The surface this binder covers lies on a putative SegE-like GIY-YIG endonuclease domain from Acetobacteraceae. It runs along a tyrosine-rich helix and continues over neighboring loops that mix hydrophobic and polar side chains. The structures here are models, and every effect on binding is an estimate that no experiment has tested.

Target sequence: MDWKHGNTLYAPGTEVAIVYKMTFNGYWYIGKKQIVSSSGKTTNWKSYYGSGKRWLKHIEGNEALVSREVLYLCANKVESTYYENYELYSRHAIFQEKSLNDNVAMTANRRNTKNFKNKPETL

Starting binder, a 78-residue minibinder: SKPEEFFKELMELAELFQKYAPKEERVSDEEFIKMYFTVMFLRDYGMSDKEIAKIKGKKYAKFLKYLEKAEKEFKKLQ

Predicted structure:
């Protein structure tokens, strides 16, 4: 499905990157995507469907049915890194059965959640 | 908004971190954000900074050392 921002079709403006949420069959994936490369060229954002291995396997052959939602328009990589981690943290992504994200901040992993002393309630 | 206000606070904290970290142990703003969210996540789920340093290793042990100094100063400035 085409990218959405709010209730409208997404079209790039001045942002360098986006933070997004993708959904298919009730499972979701949050990530960030450069719209403009470091060389100033437009990226493959229009045909981009995420990067996580579990996510990509989940959607394989069904990309046309994947919902792609822009959550944040970002002016730089610092901003996109912040908002991606904020969304993963605030949603407790690595504890959610319906999340296909495996990491928060690249170092807190779903595999390790059994060892945590405190756990949020799952949604 | 809460995420925008927190972002501003985090970047102020990153500046204070650079004050305490030796030149060779300074990190980019992007790296600071990643490491801070890791620490914040592990703290929220019940790990002490000592436990975090033990599990995450020397890089995080140093990061936490300077972060704790920066956090103390940040509170005084509020």
């Amino acid at each position: 499905m085409d990218w959405k921002h709010g209730n409208t079709l997404y079209a790039p403006g001045t942002e360098v990157a986006i933070v997004y949420k993708m959904t298919f069959n009730g499972y979701w994936y949050i990530g960030k995507k450069q719209i403009v490369s470091s060389s100033g060229k437009t990226t493959n954002w229009k045909s981009y469907y995420g990067s996580g291995k579990r996510w990509l396997k989940h959607i394989e052959g069904n990309e046309a049915l994947v919902s792609r939602e822009v959550l944040y328009l970002c002016a730089n990589k610092v901003e996109s890194t912040y908002y991606e981690n904020y969304e993963l943290y605030s949603r407790h992504a690595i504890f959610q059965e319906k999340s296909l994200n495996d990491n928060v901040a690249m170092t807190a992993n779903r595999r390790n959640t059994k060892n945590f002393k405190n756990k949020p309630e799952t949604l | 908004s809460k995420p925008e206000e927190f972002f501003k606070e985090l970047m102020e904290l990153a500046e204070l971190f650079q004050k305490y970290a030796p030149k060779e142990e300074r990190v980019s703003d992007e790296e600071f954000i990643k490491m801070y969210f890791t620490v914040m996540f592990l703290r929220d789920y019940g790990m002490s900074d000592k436990e975090i340093a033990k599990i995450k290793g020397k890089k995080y042990a140093k990061f936490l050392k300077y972060l704790e100094k920066a956090e103390k100063e940040f509170k005084k400035l509020q």

The binder's first two helices lie against target Tyr82 and Tyr86, and the second continues past target Tyr89 toward Phe116. Each step mutates the baseline, meaning the best binder so far.

## Step 1: position 51

The mutation p.Glu51Trp replaces a glutamate in binder helix 3 that forms a salt bridge with target Lys117. The predicted result for binding is parity with the baseline, which stays in place. Tryptophan finds no steady partner, and binder Gly46 loses its backbone hydrogen bond to the same lysine. Both interactions appear dispensable, perhaps because water competes for them.

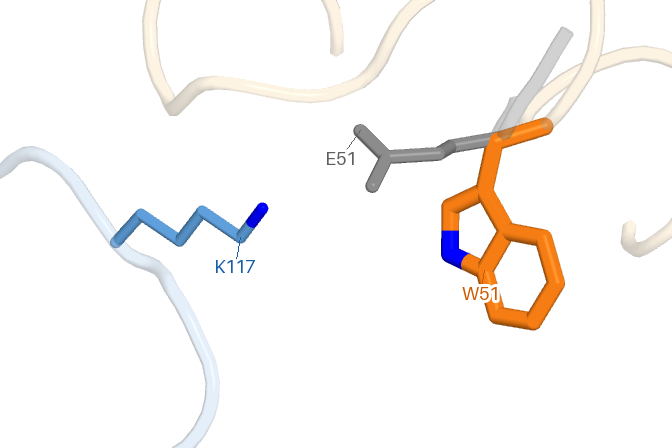
Close-up of p.Glu51Trp by target Lys117, with the old side chain gray, the new one orange and target residues blue. The close-ups each come from a single predicted structure, whose polar contacts are dashed; the text follows the consensus of the predictions, so the two can differ.

## Step 2: positions 40, 42 and 56

In p.Met40Leu + p.Leu42Phe + p.Lys56Leu, the original residues rest against target Tyr89, Phe116 and Thr107, respectively. Engineered into the baseline, these mutations tighten predicted binding, and all three carry forward.

The leucines keep their predecessors' partners, while Phe42 reaches target Ala108 as well as Phe116. Binder Tyr60 gains a hydrogen bond to target Thr107 as binder Thr38 trades its own for packing. Binder Phe41 picks up target Val104, though binder Lys34 leaves target Met106 and the Gly46 backbone bond is lost. Better hydrophobic coverage of the target's loops may explain the gain, but no single mutation can take the credit.

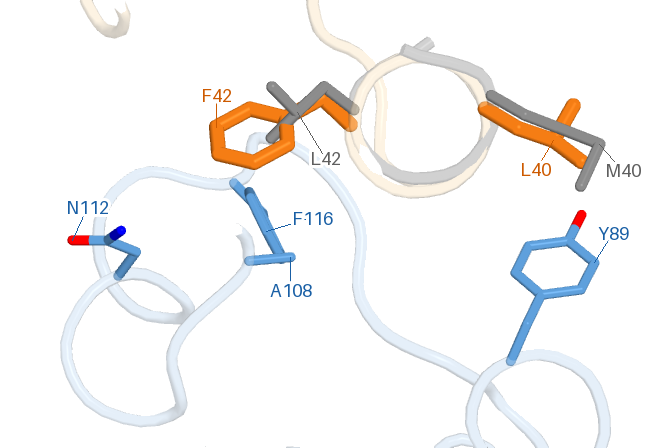
The mutations p.Leu42Phe and p.Met40Leu with target Tyr89, Ala108, Asn112 and Phe116.

## Step 3: positions 7, 45 and 47

Next comes p.Phe7Ile + p.Tyr45Met + p.Met47Phe. Binder Phe7 spans target Val78, Glu79, Tyr82 and Tyr83. Binder Tyr45 hydrogen-bonds to target His92 and lies along Phe95, Phe116 and Asn118 to Pro120, while binder Met47 touches target Phe116. Relative to the baseline, the trio greatly weakens the modeled association and is dropped.

Ile7 retains only target Tyr82. Met45 keeps part of the tyrosine's footprint, without His92, and Phe47 adds target Lys117. A short, branched isoleucine may cover the target helix poorly, although the three effects cannot be separated.

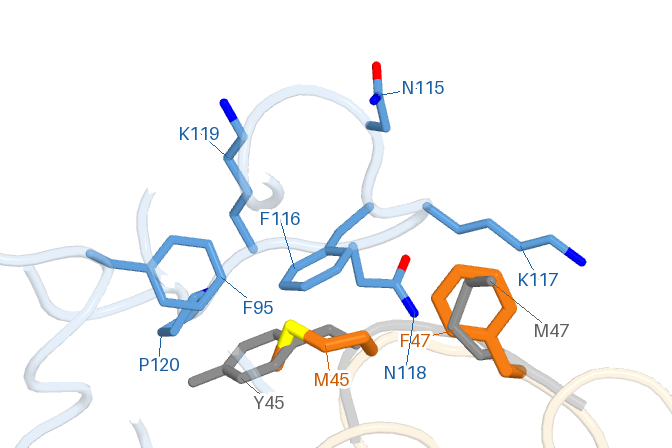
The mutations p.Tyr45Met and p.Met47Phe with target Phe95 and Asn115 through Pro120.

## Step 4: positions 6, 7 and 42

The set p.Phe6Met + p.Phe7Ser + p.Phe42Val changes three phenylalanines. Binder Phe6 sits on target Tyr82 and Tyr86, Phe7 on the adjoining patch, and Phe42 on target Ala108 and Phe116. The takeaway is that predicted binding deteriorates sharply, so the baseline stands. The variant has no reliable bound arrangement to inspect. Removing large hydrophobic surfaces at both ends of the interface is a plausible cause.

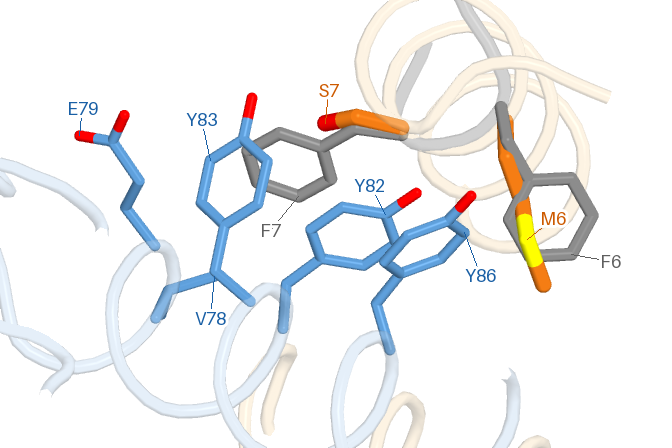
The mutations p.Phe7Ser and p.Phe6Met with target Val78, Glu79, Tyr82, Tyr83 and Tyr86.

## Step 5: position 29

The mutation p.Asp29Ala trims a residue in binder helix 2 that leans on target Val78. The variant is expected to keep the baseline's affinity and is not adopted. Alanine still touches the valine, suggesting that this nonpolar contact has no need of the carboxylate.

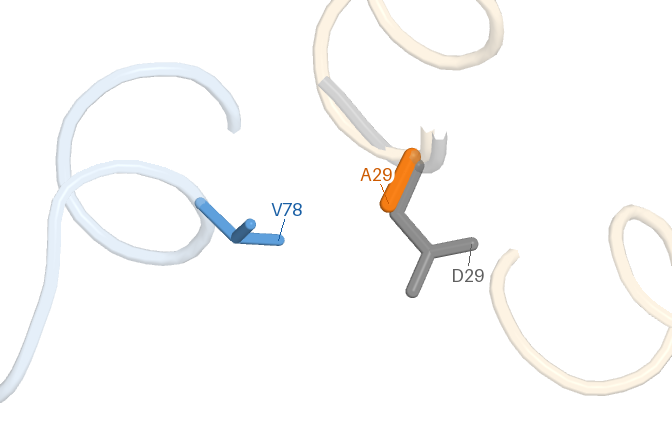
The mutation p.Asp29Ala beside target Val78.

## Step 6: position 3

The proline replaced in p.Pro3Ala touches target Tyr86 and hydrogen-bonds through its backbone to target Tyr82. Modeled binding comes out level with the baseline, and proline stays. Alanine preserves both interactions and adds target Tyr83. The backbone bond does not require a proline ring, which probably makes the exchange easy.

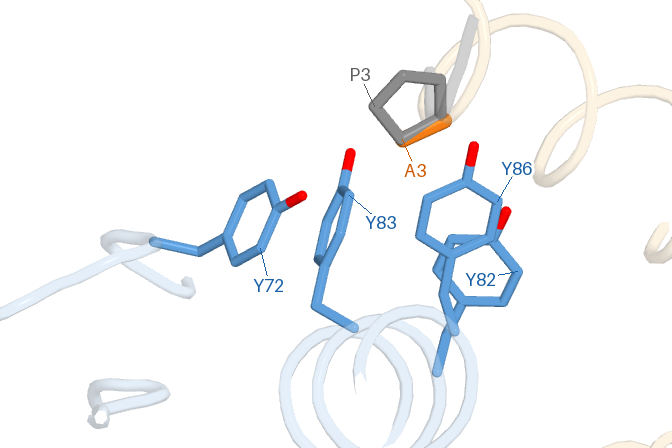
The mutation p.Pro3Ala among target Tyr72, Tyr82, Tyr83 and Tyr86.

## Step 7: positions 37, 44 and 51

With p.Phe37Val + p.Asp44Lys + p.Glu51Gln, the binder gives up a ring set among target Tyr82, Asn85, Tyr86 and Tyr89, an aspartate hydrogen-bonded to target Tyr89, and the salt bridge to target Lys117. Introduced together, the mutations loosen predicted binding drastically and are discarded.

No trustworthy pose emerges. Step 1 suggests the salt bridge is expendable, so suspicion falls on the smaller side chain at 37 or the reversed charge at 44.

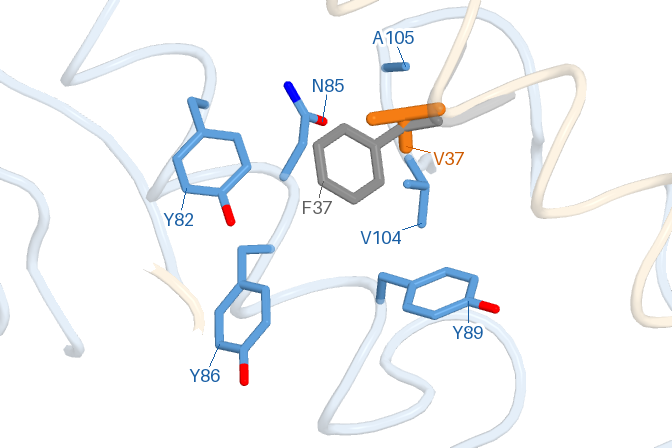
The mutation p.Phe37Val with target Tyr82, Asn85, Tyr86, Tyr89, Val104 and Ala105.

## Step 8: positions 6, 30 and 46

In p.Phe6Tyr + p.Glu30Val + p.Gly46Ala, the original Phe6 contacts target Tyr82 and Tyr86. Binder Glu30 pairs with target Lys32 and hydrogen-bonds to Thr81, and binder Gly46 only grazes target Lys117 and Asn118. Relative to the baseline, the set weakens the computed association and is not kept.

Tyr6 holds the same partners, and Ala46 brushes target Asn118. Val30 lies against target Lys77, Val78 and Thr81 but cannot form the glutamate's polar bonds. Losing the Thr81 bond could matter, as could a new hydroxyl at 6 or a less flexible loop at 46.

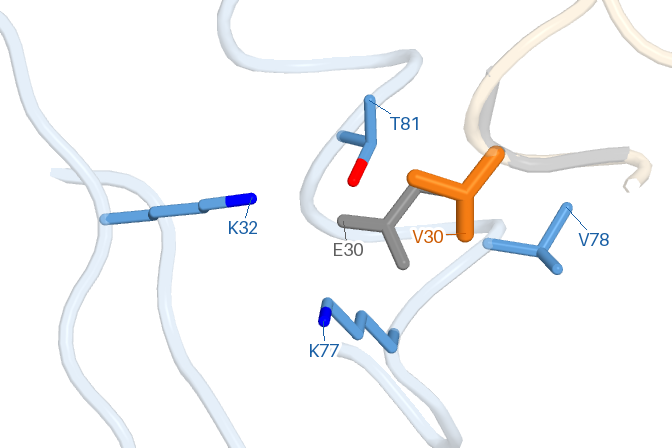
The mutation p.Glu30Val with target Lys32, Lys77, Val78 and Thr81.

## Step 9: position 47

The mutation p.Met47Gln puts an amide in place of a loop methionine that rests on target Phe116. The upshot is that predicted binding holds steady, leaving the baseline unchanged. Glutamine only skims target Phe116 and Lys117, so the methionine's packing seems to contribute little.

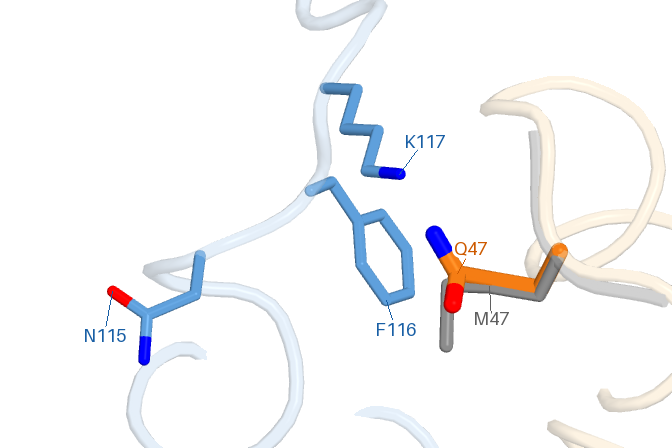
The mutation p.Met47Gln near target Asn115, Phe116 and Lys117.

## Step 10: position 45

At the end of binder helix 2, p.Tyr45Gly removes the side chain that bonds to target His92 and covers Phe95, Phe116 and Asn118 to Pro120. This residue also makes backbone hydrogen bonds with target Lys117 and Asn118. The variant is predicted to gain affinity and becomes the baseline.

Glycine keeps only the backbone bonds. Binder Phe41 now meets target Thr113 and leaves Tyr89 and Val104, while binder Leu56 loses target Thr107. The contacts alone do not explain the gain. Glycine can adopt backbone angles that are awkward for other residues, which may ease the pairing with the target loop.

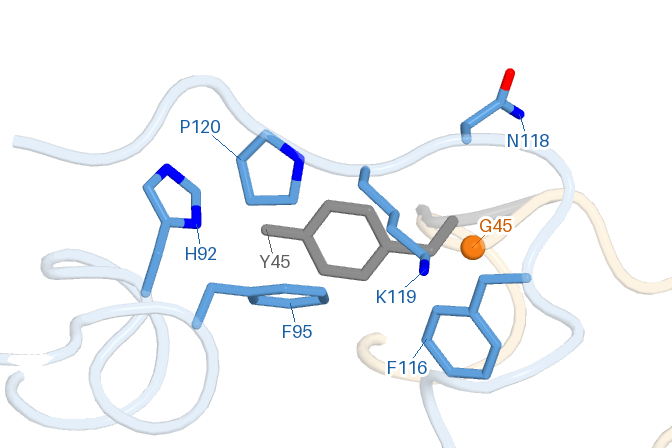
The mutation p.Tyr45Gly with target His92, Phe95, Phe116, Asn118, Lys119 and Pro120.

## Step 11: position 37

The single mutation p.Phe37Arg replaces the ring nestled among target Tyr82, Asn85, Tyr86 and Tyr89. The predicted result for binding is a large loss against the baseline, and phenylalanine stays. The model cannot place this variant with confidence. The site probably needs a flat hydrophobic side chain, and burying a charge there would be costly.

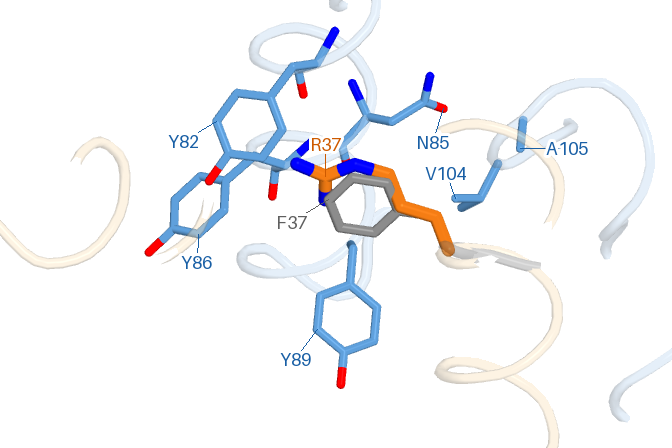
The p.Phe37Arg variant laid onto the baseline's pose, with target Tyr82, Asn85, Tyr86 and Tyr89.

## Step 12: position 7

The mutation p.Phe7Met exchanges the ring lying across target Val78, Glu79, Tyr82 and Tyr83 for a flexible chain. Built into the baseline, it preserves predicted binding but is not carried forward. Methionine lets go of Val78 and keeps the rest, including the backbone bond to Tyr82. It reaches farther than the isoleucine of step 3, suggesting that hydrophobic reach matters more here than aromaticity.

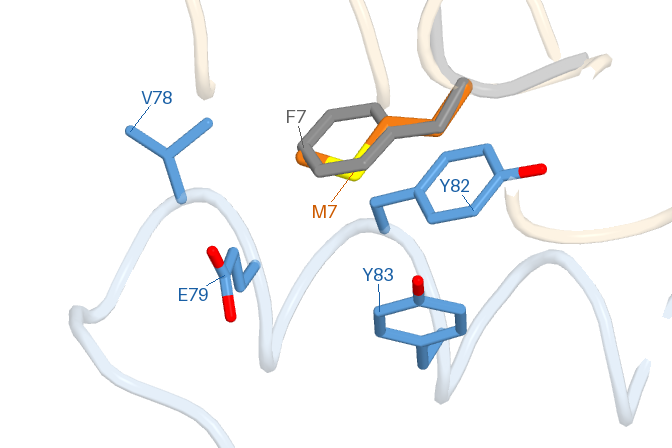
The mutation p.Phe7Met with target Val78, Glu79, Tyr82 and Tyr83.

## Step 13: positions 10, 37 and 44

The combination p.Leu10Thr + p.Phe37Arg + p.Asp44Asn alters a leucine against target Tyr82, the ring among the target's tyrosines, and the aspartate bonded to target Tyr89. Relative to the baseline, it severely weakens the predicted association and is set aside. No dependable complex results. Arg37 does comparable damage alone, so this step says little about Thr10 or Asn44.

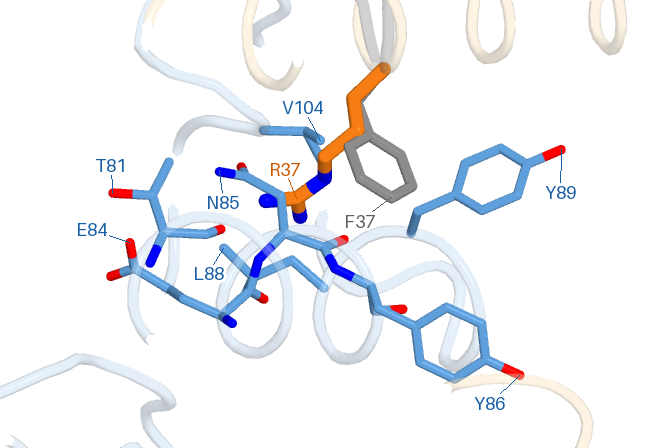
The mutation p.Phe37Arg in the variant laid onto the baseline's pose, with target Thr81, Asn85, Tyr86 and Tyr89.

## Step 14: position 47

With p.Met47Leu, a branched side chain replaces the methionine on target Phe116. The takeaway is that computed binding stays level, and methionine remains. Leucine makes the same contact. Since glutamine is also tolerated, this loop position appears undemanding.

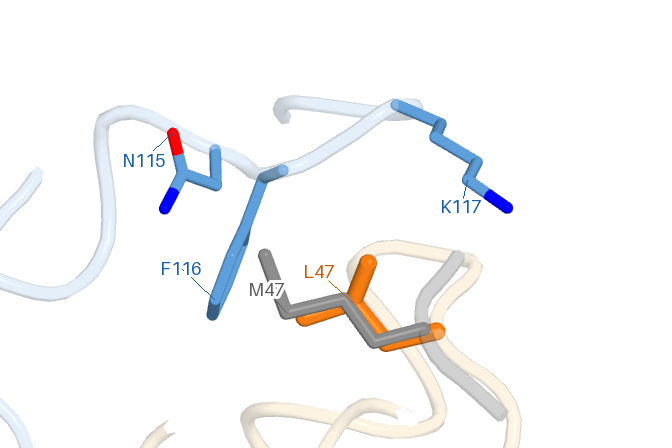
The mutation p.Met47Leu near target Asn115, Phe116 and Lys117.

## Step 15: position 51

The mutation p.Glu51Val removes the binder's salt bridge to target Lys117. The variant is expected to match the baseline's affinity and does not displace it. Valine makes no lasting contact with the target. As with tryptophan, the charge pair seems to be worth little.

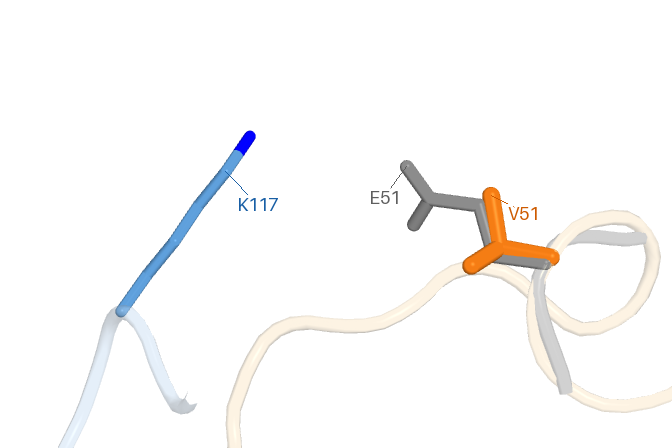
The mutation p.Glu51Val by target Lys117.

## Step 16: position 4

In binder helix 1, p.Glu4Met replaces a glutamate that scarcely reaches target Tyr83. Predicted binding is on a par with the baseline, which is retained. Methionine is just as marginal, so the position probably lies too far out for added hydrophobicity to help.

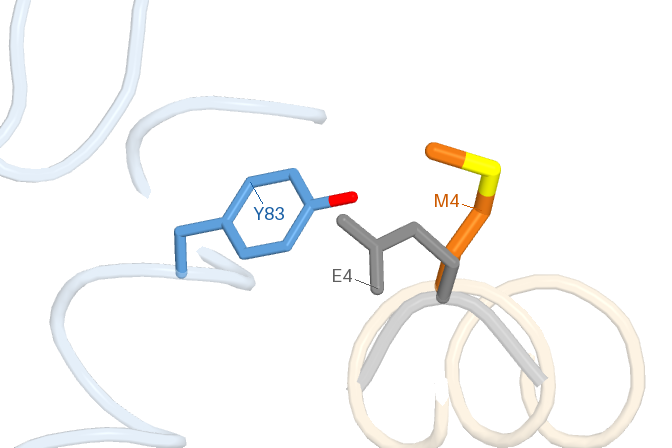
The mutation p.Glu4Met near target Tyr83.

## Step 17: position 30

The mutation p.Glu30Arg reverses the charge of a residue that pairs with target Lys32, touches Lys77 and hydrogen-bonds to Thr81. Placed in the baseline, it leaves predicted binding intact and is not adopted.

Arginine brings positive charge near both target lysines, yet lies against Lys77 and Val78 and keeps a hydrogen bond to Thr81. That bond, which valine lacks in step 8, may count for more than charge does.

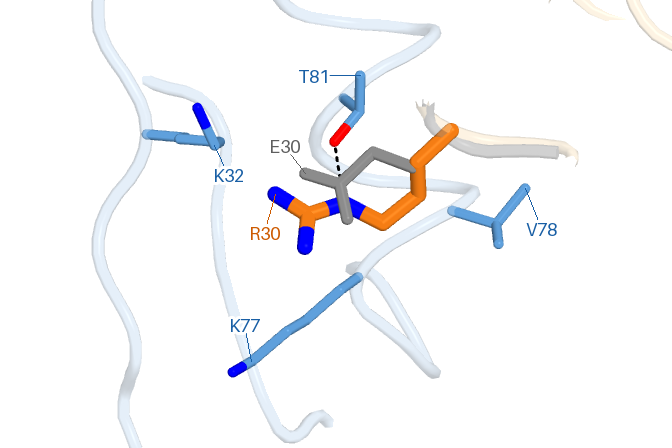
The mutation p.Glu30Arg with target Lys32, Lys77, Val78 and Thr81.

## Step 18: position 41

The ring replaced in p.Phe41Leu sits among target Ile94, Phe95, Ala108, Thr113 and Phe116. Relative to the baseline, the mutation strengthens the modeled association and carries forward.

Leucine gives up target Thr113, keeps the other partners and adds Tyr89 and Val104. Binder Phe42 takes over target Thr113, binder Met47 reaches target Lys117, and binder Leu56 regains target Thr107. The smaller side chain probably fits this hydrophobic pocket better and lets its neighbors settle closer.

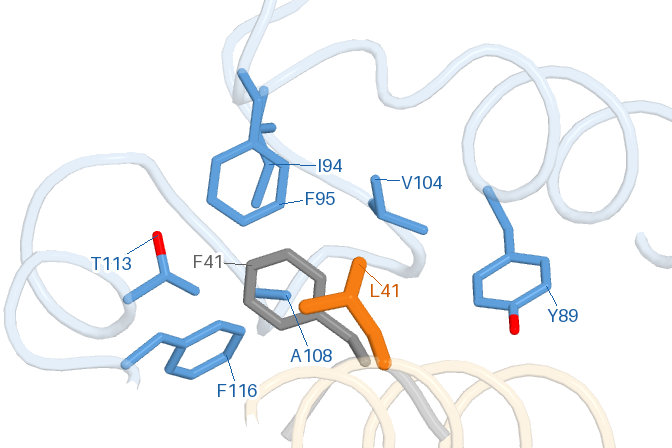
The mutation p.Phe41Leu with target Tyr89, Ile94, Phe95, Val104, Ala108, Thr113 and Phe116.

## Step 19: positions 3, 7 and 46

In p.Pro3Val + p.Phe7Tyr + p.Gly46Phe, the original Pro3 and Phe7 flank target Tyr82, touching Tyr86 and Tyr83 respectively, while binder Gly46 skims target Lys117 and Asn118. The upshot is that predicted binding falls steeply, and the baseline stands.

Without a credible pose, the cause is uncertain. The hydroxyl at 7 might crowd the target helix, or a bulky residue at 46 might distort the loop beside the backbone pairing.

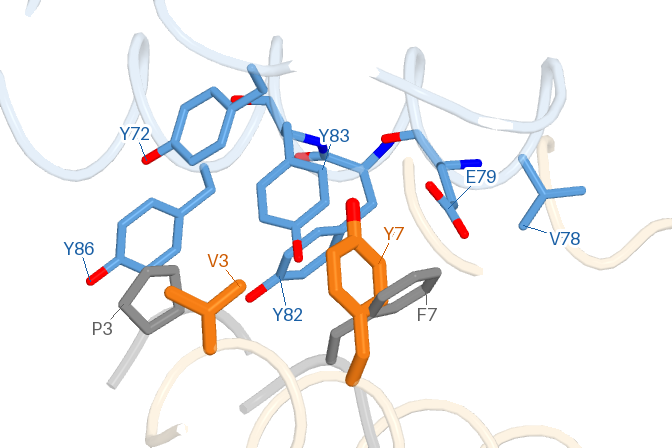
The mutations p.Phe7Tyr and p.Pro3Val laid onto the baseline's pose, with target Val78, Glu79, Tyr82, Tyr83 and Tyr86.

## What the target wants

The best design is the baseline from step 18, carrying p.Met40Leu + p.Phe41Leu + p.Leu42Phe + p.Tyr45Gly + p.Lys56Leu. It is predicted to bind far better than the starting binder, with a confidently modeled interface.

Final sequence: SKPEEFFKELMELAELFQKYAPKEERVSDEEFIKMYFTVLLFRDGGMSDKEIAKILGKKYAKFLKYLEKAEKEFKKLQ

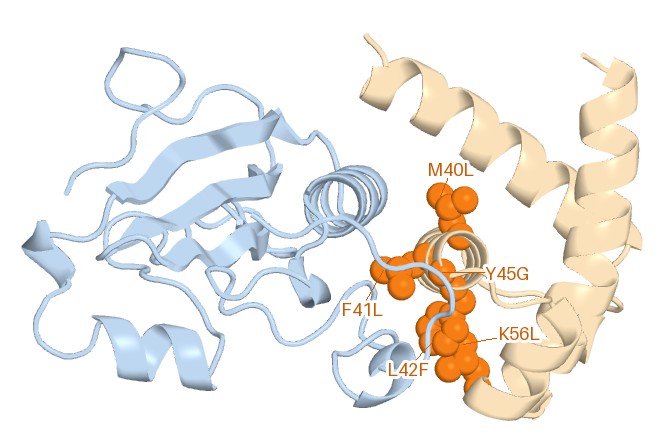
The whole final complex, with the target pale blue, the binder pale orange and side chains that differ from the start as orange spheres.

The predictions favor hydrophobic coverage of the target's tyrosine-rich helix. Binder Phe37 has the clearest support, with Phe6, Leu10 and Ile33 joining it around target Tyr82. Binder position 7 accepts phenylalanine or methionine. Farther along, the models prefer leucine to phenylalanine at binder position 41, in the pocket around target Ile94, Phe95 and Phe116. Binder Leu40, Phe42 and Leu56 are supported as a group.

At binder position 45, the predictions favor glycine, whose backbone pairs with target Lys117 and Asn118. The hydrogen bonds from binder positions 30 and 44 to target Thr81 and Tyr89 are sensible to retain, though neither is tested in isolation. The salt bridges appear optional, and binder positions 3, 4, 29, 47 and 51 tolerate the single mutations tried.

The clearest thing to avoid is arginine at binder position 37. Valine there, isoleucine, serine or tyrosine at 7, and replacements for Gly46 also call for caution, although they appear only in combinations predicted to weaken binding.